How does a small helical protein grip a surface that mixes acidic side chains, exposed backbone and small nonpolar patches? Charged and polar groups must give up water to meet a partner, while nonpolar ones must fit closely without crowding. That is the problem posed by this site on an actinomycete ferredoxin, an iron-sulfur electron carrier.

The target sequence: MAYVIGPACVDIMDRSCMEECPVDCIYEGMRKLYINPVECIDCGACETACPEQAIAVDRLAKPEHREDNRRFFTEPLPGRTEPLGTPGGATGLGPVGVDTPLVAGAAS

The starting binder, a 73-residue minibinder: SPRRKLTKRILEIYEENKNSGLSSEELAEKAYNEVKKEFGEMSEEDLLRIIRAIFEAIFKNPEIYERIKAQFR

Every structure and outcome here is a computed view of the interface, not a laboratory measurement. Each candidate adds mutations to the incumbent, the best binder so far. They come in pairs, so neither can claim the result alone.

## Candidate 1

Does the R49L, A53V candidate lose or gain predicted affinity relative to the starting binder?

Prediction: It loses a great deal. In the incumbent, Arg49 of helix 3 hydrogen-bonds to the backbone of target Cys43, and Ala53 rests against target Ile41 and Cys43. The candidate has no reliable docked position, so we must infer the cause: leucine's side chain cannot make that bond, and branched valine may crowd alanine's place.

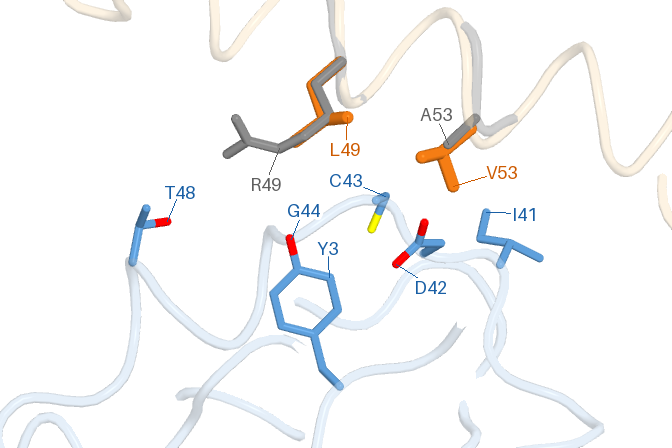
R49L and A53V overlaid on the incumbent's pose near target Ile41 and Cys43, with old side chains gray, new ones orange and target residues blue. The close-ups each come from a single predicted structure, whose polar contacts are dashed; the discussion ignores those that don't recur across predictions.

## Candidate 2

Do S1A and A57V reduce the binder's modelled affinity?

Prediction: Yes, sharply. The binder's terminal Ser1 hydrogen-bonds to target Glu20, and Ala57 in helix 3 touches target Ile41. How the candidate sits is uncertain, but it lacks the serine hydroxyl and may be too bulky at 57.

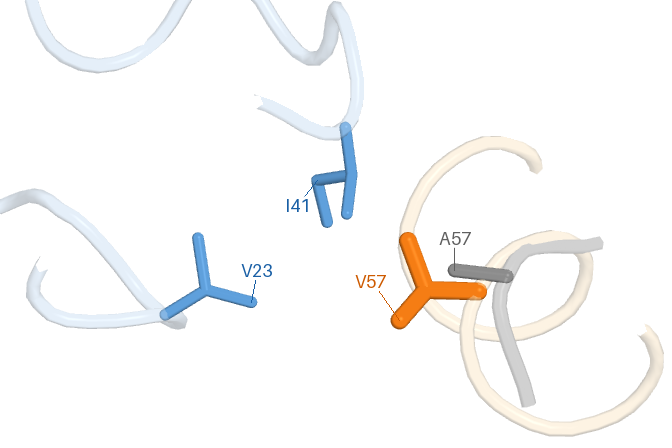
A57V overlaid on the incumbent's pose, beside target Val23 and Ile41.

## Candidate 3

Plainly put, do R3Q and A57F help or harm predicted binding?

Prediction: They harm it. Arg3 in helix 1 lies against target Glu20 and hydrogen-bonds to target Thr48 and the Ala45 backbone. Glutamine is shorter and neutral, while phenylalanine puts a ring where a methyl group meets target Ile41. Without a dependable pose, either could be responsible.

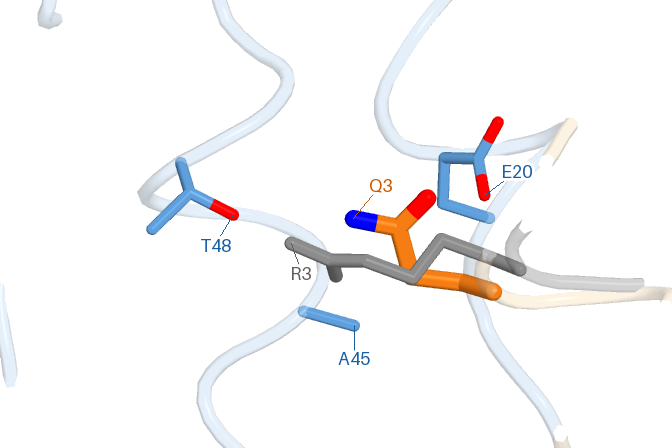
R3Q overlaid on the incumbent's pose, near target Glu20, Ala45 and Thr48.

## Candidate 4

If we make A53L and R67K, is binding expected to suffer?

Prediction: Yes, badly. Arg67 in helix 4 forms a salt bridge with target Glu39, hydrogen-bonds to the target's Val23 backbone and touches its Gly88. Lysine keeps the charge but lacks the flat guanidinium that can serve several partners at once. Leucine may also overfill position 53, though no convincing complex emerges to show it.

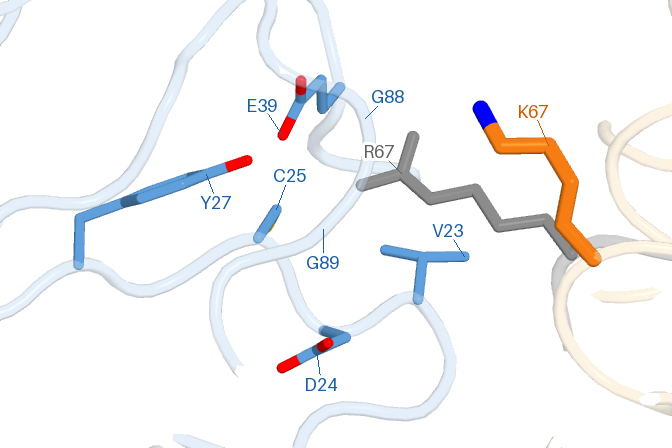
R67K overlaid on the incumbent's pose, near target Val23, Glu39 and Gly88.

## Candidate 5

Does the R3F, T7W candidate outperform the incumbent in modelled binding?

Prediction: Yes, it does. Both positions lie in helix 1. Phe3 gives up arginine's hydrogen bonds but lies against target Glu20, Ala45 and Thr48. Where Thr7 only grazes target Pro22, Trp7 covers Pro22 and Ala45 and hydrogen-bonds to the target's Glu20 backbone. An indole plausibly suits this spot because it offers both a broad face and a donor.

Elsewhere, binder Ile50 and Ile64 gain packing while Arg49, Ala53 and Ile68 lose some. This candidate becomes the incumbent.

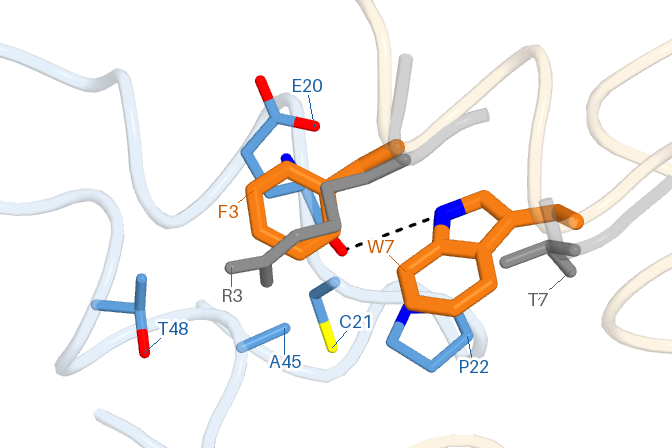
R3F and T7W beside target Glu20, Pro22, Ala45 and Thr48.

## Candidate 6

Do S1D and R67Q weaken the predicted interaction?

Prediction: Yes, severely. Aspartate brings negative charge to a terminus that hydrogen-bonds to target Glu20, and glutamine cannot keep Arg67's salt bridge to target Glu39. Both seem poor matches for an acidic surface, although the candidate cannot be placed with confidence.

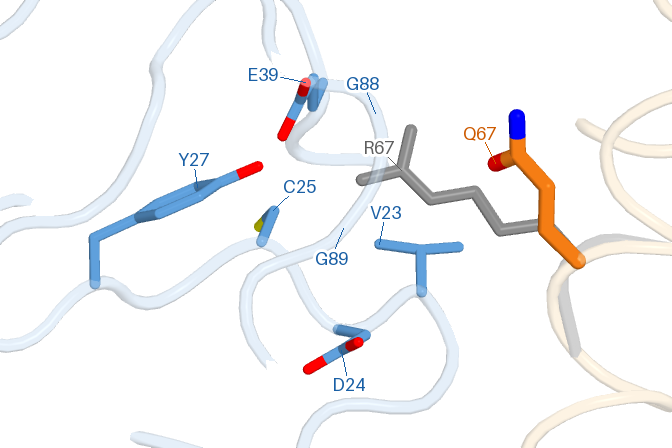
R67Q overlaid on the incumbent's pose, near target Val23, Asp24 and Glu39.

## Candidate 7

With R4N and I54E, is predicted affinity lost or gained?

Prediction: It is lost. Position 4 in helix 1 only brushes target Glu19 and Glu20, before and after, as position 54 in helix 3 does target Ile41. Those contacts explain little, though binder Arg67 does lose its packing against target Glu39. Perhaps making the binder more negative costs it attraction.

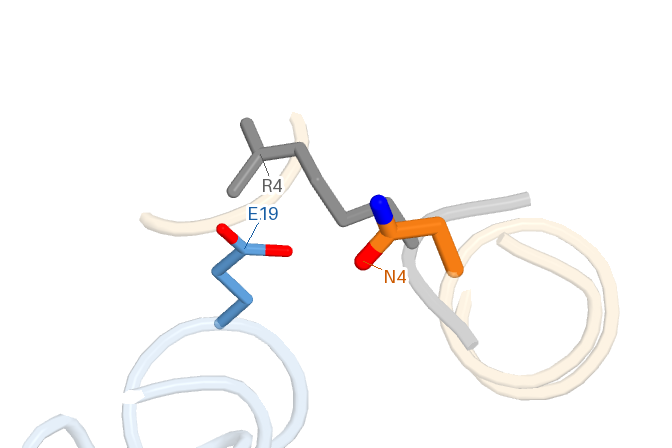
R4N beside target Glu19.

## Candidate 8

Do F3L and I64V lower the computed affinity?

Prediction: No, it rises. Leu3 keeps the contact with target Glu20 but lets go of Ala45 and Thr48, and Val64 in helix 4 nearly withdraws from target Val23. Binder Arg49 regains packing against target Cys43, while Trp7 and Ile50 each lose some. The contacts do not account for the gain, though smaller side chains might let the helices settle better. Both mutations pass into the new incumbent.

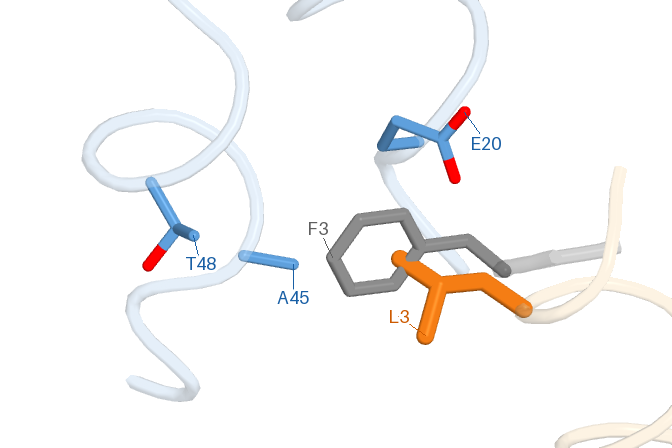
F3L near target Glu20, Ala45 and Thr48.

## Candidate 9

Are L3P and Q71R a help or a harm to modelled binding?

Prediction: A large help. Pro3 still touches target Glu20, and proline is often tolerated at the start of a helix. In helix 4, Gln71 hydrogen-bonds to the backbone of target Cys21 and Pro22. Arg71 instead bonds to the backbone of target Met18 and Cys21, stays against Pro22 and adds a salt bridge to Asp24. A long cationic donor appears well matched to carbonyls beside a carboxylate.

Binder Arg4 also gains a salt bridge to target Glu19, and Ile54 meets target Pro22. This candidate takes over as incumbent.

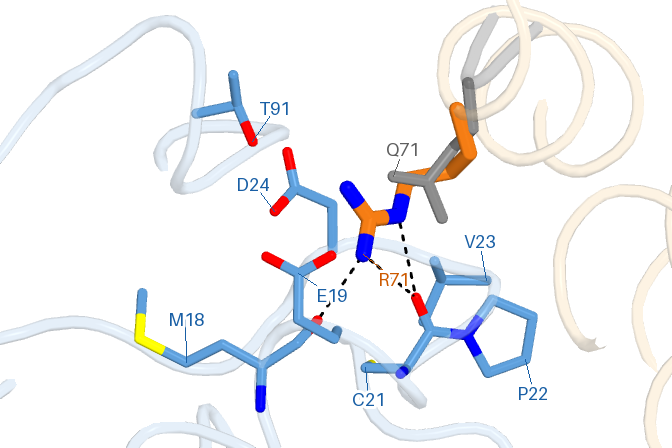
Q71R among target Met18, Cys21, Pro22 and Asp24.

## Candidate 10

Would predicted binding suffer under R4N and A53L?

Prediction: Yes, greatly. Asparagine forfeits Arg4's salt bridge to target Glu19, and leucine needs more room than Ala53 against target Ile41 and Cys43. No trustworthy pose results, so crowding remains an inference.

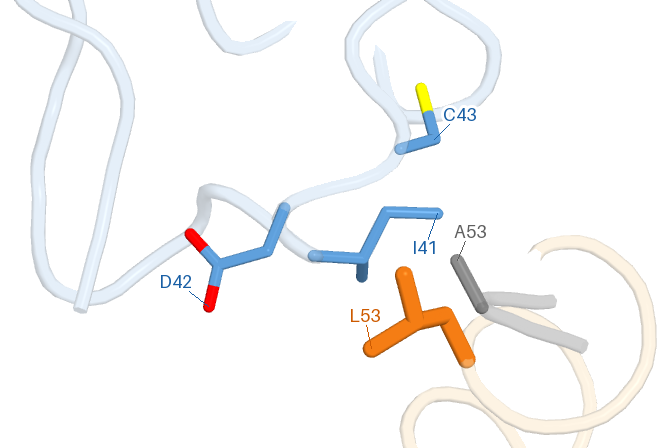
A53L beside target Ile41, Asp42 and Cys43.

## Candidate 11

Is the A53I, R67T candidate expected to outbind the incumbent?

Prediction: No, it falls far short. Ile53 keeps alanine's contacts and adds target Asp42. Thr67 still touches target Val23, but loses the Glu39 salt bridge and the backbone bonds to Val23 and Gly88. Helix 1 also rearranges its contacts. Extra packing at 53 apparently cannot replace that polar network, and may itself disturb the fit.

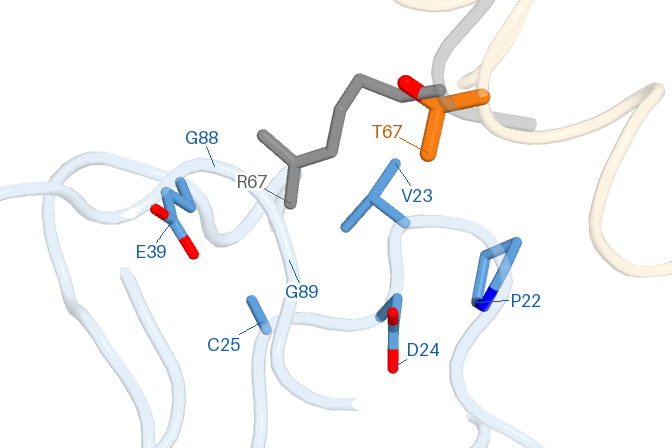
R67T near target Val23, Glu39 and Gly88.

## Candidate 12

Do R4H and R71K loosen the modelled interaction?

Prediction: Yes, considerably. His4 loses the salt bridge to target Glu19. Lys71 keeps the backbone bonds to target Met18 and Cys21, yet loses the Asp24 salt bridge and the packing against Pro22. In this model, keeping a positive charge does not preserve all that arginine does.

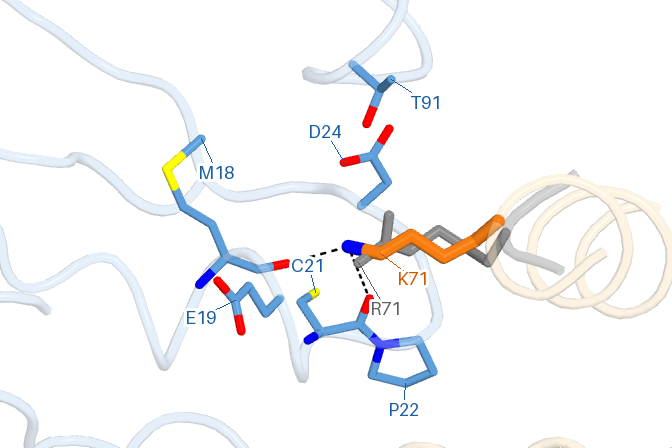
R71K near target Met18, Cys21 and Asp24.

## Candidate 13

Does predicted affinity fall or rise with W7T and I50F?

Prediction: It falls. Trp7 spans target Glu20, Cys21 and Pro22, whereas Thr7 scarcely reaches Pro22. In helix 3, Phe50 keeps isoleucine's contact with target Ala45 and adds Cys43, but binder Arg4 loses its salt bridge. The pattern fits the idea that the indole provides useful cover.

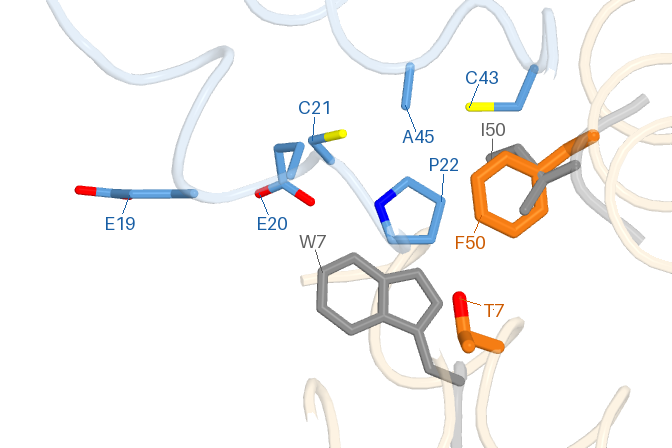
W7T and I50F near target Glu20, Pro22, Cys43 and Ala45.

## Candidate 14

Do R67G and R71N reduce the expected affinity?

Prediction: Yes, steeply. Gly67 merely skims target Pro22, and Asn71 makes only a hydrogen bond to that residue's backbone. The salt bridges to target Glu39 and Asp24 both vanish, and glycine may also destabilize helix 4.

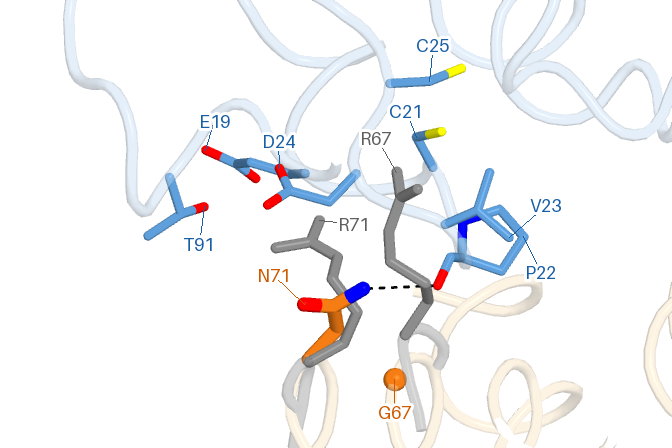
R67G and R71N near target Pro22, Val23 and Asp24.

## Candidate 15

Do R49V and I50M aid or impair computed binding?

Prediction: They impair it heavily. Val49 loses arginine's backbone bond to target Cys43 and hardly touches it. Met50 extends from target Ala45 to Thr48, while binder Ala53 leaves target Ile41. As with leucine at 49, the missing donor is a plausible cause.

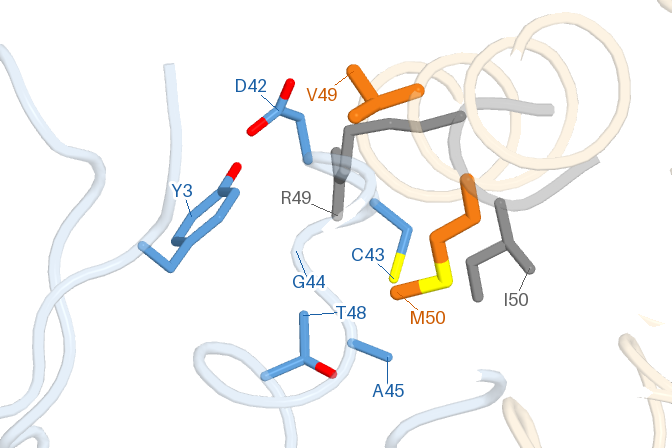
R49V and I50M near target Cys43, Ala45 and Thr48.

## Candidate 16

If we introduce V64L and R67H, does modelled binding suffer?

Prediction: Yes, by a wide margin. Leu64 gains packing against target Val23. His67 keeps the backbone bond to Val23 but loses target Glu39 and Gly88, presumably because it is shorter and mostly neutral. Binder Arg4's salt bridge disappears too.

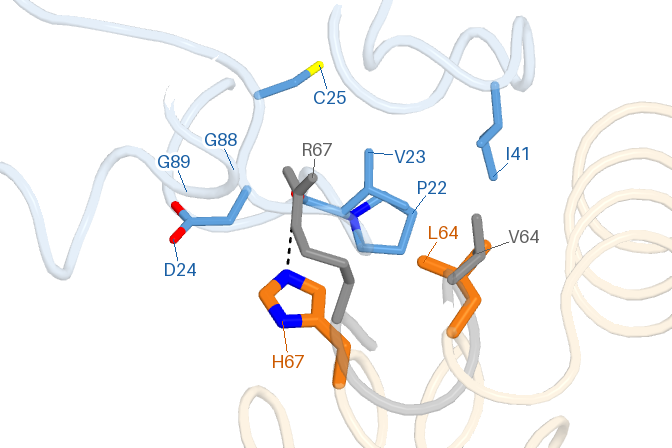
V64L and R67H near target Val23 and Gly88.

## Candidate 17

Does the A53D, I68K candidate beat the incumbent in predicted binding?

Prediction: No, it does much worse. Ala53 faces target Ile41 and Cys43, and Ile68 in helix 4 leans on target Pro22. Both mutations put charge into nonpolar contacts, where shedding water is costly. That is a likely reason, but the docking is too uncertain to confirm it.

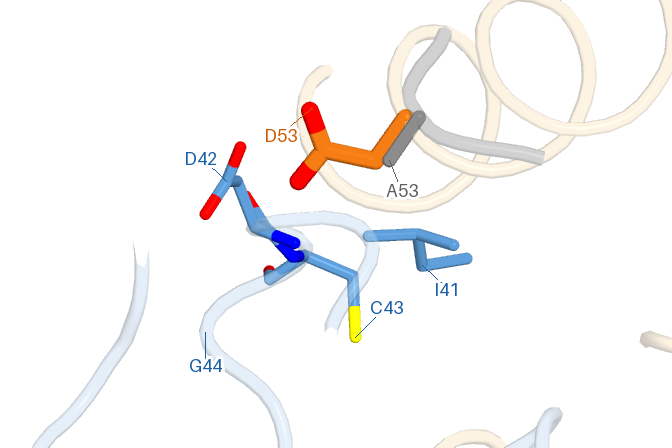
A53D overlaid on the incumbent's pose, beside target Ile41, Asp42 and Cys43.

## Candidate 18

Do V64P and R71E weaken the computed interaction?

Prediction: Yes, drastically. Val64 has little contact with target Val23, but proline may distort helix 4. Glutamate at 71 cannot donate arginine's backbone bonds and should repel target Asp24. Again, no reliable pose is found.

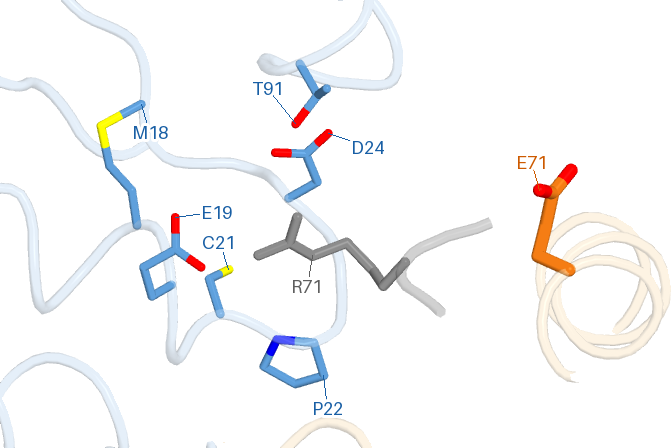
R71E overlaid on the incumbent's pose, near target Met18, Cys21 and Asp24.

## What the target asks of a binder

The best design is candidate 9, carrying R3P, T7W, I64V and Q71R. Its interface is modelled with confidence, and it is predicted to bind far better than the starting binder.

Its sequence: SPPRKLWKRILEIYEENKNSGLSSEELAEKAYNEVKKEFGEMSEEDLLRIIRAIFEAIFKNPEVYERIKARFR

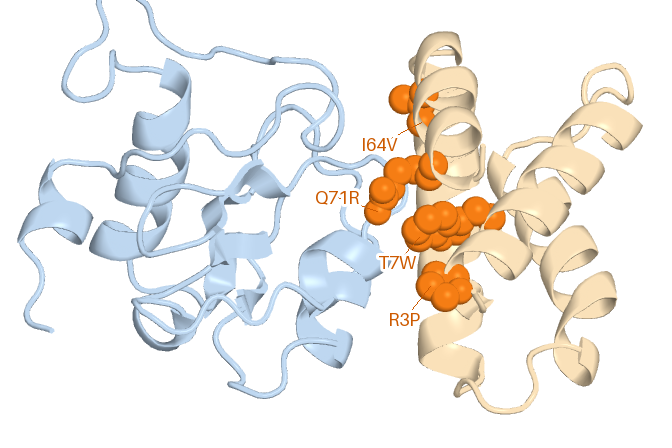
The final complex, with the target pale blue, the binder pale orange and side chains that differ from the start as orange spheres.

With every mutation tested in a pair, these lessons are inferences. The predictions favor arginines that reach the target's carboxylates and backbone. Binder Arg67 serves target Glu39, Val23 and Gly88, and Arg71 serves Asp24, Met18 and Cys21. Arg49 bonds to target Cys43, and Arg4 pairs with target Glu19.

They also favor nonpolar side chains of the proper size: broad Trp7 over target Glu20 to Pro22, Ile54 and Ile68 against target Pro22, Ile50 against target Ala45, and small Ala53 and Ala57 facing target Ile41. Compact residues suffice at binder positions 3 and 64.

They argue against replacing those arginines, even with lysine at 67 or 71, against enlarging the two alanines, and against adding acidic residues to the binding face or charge to its nonpolar contacts.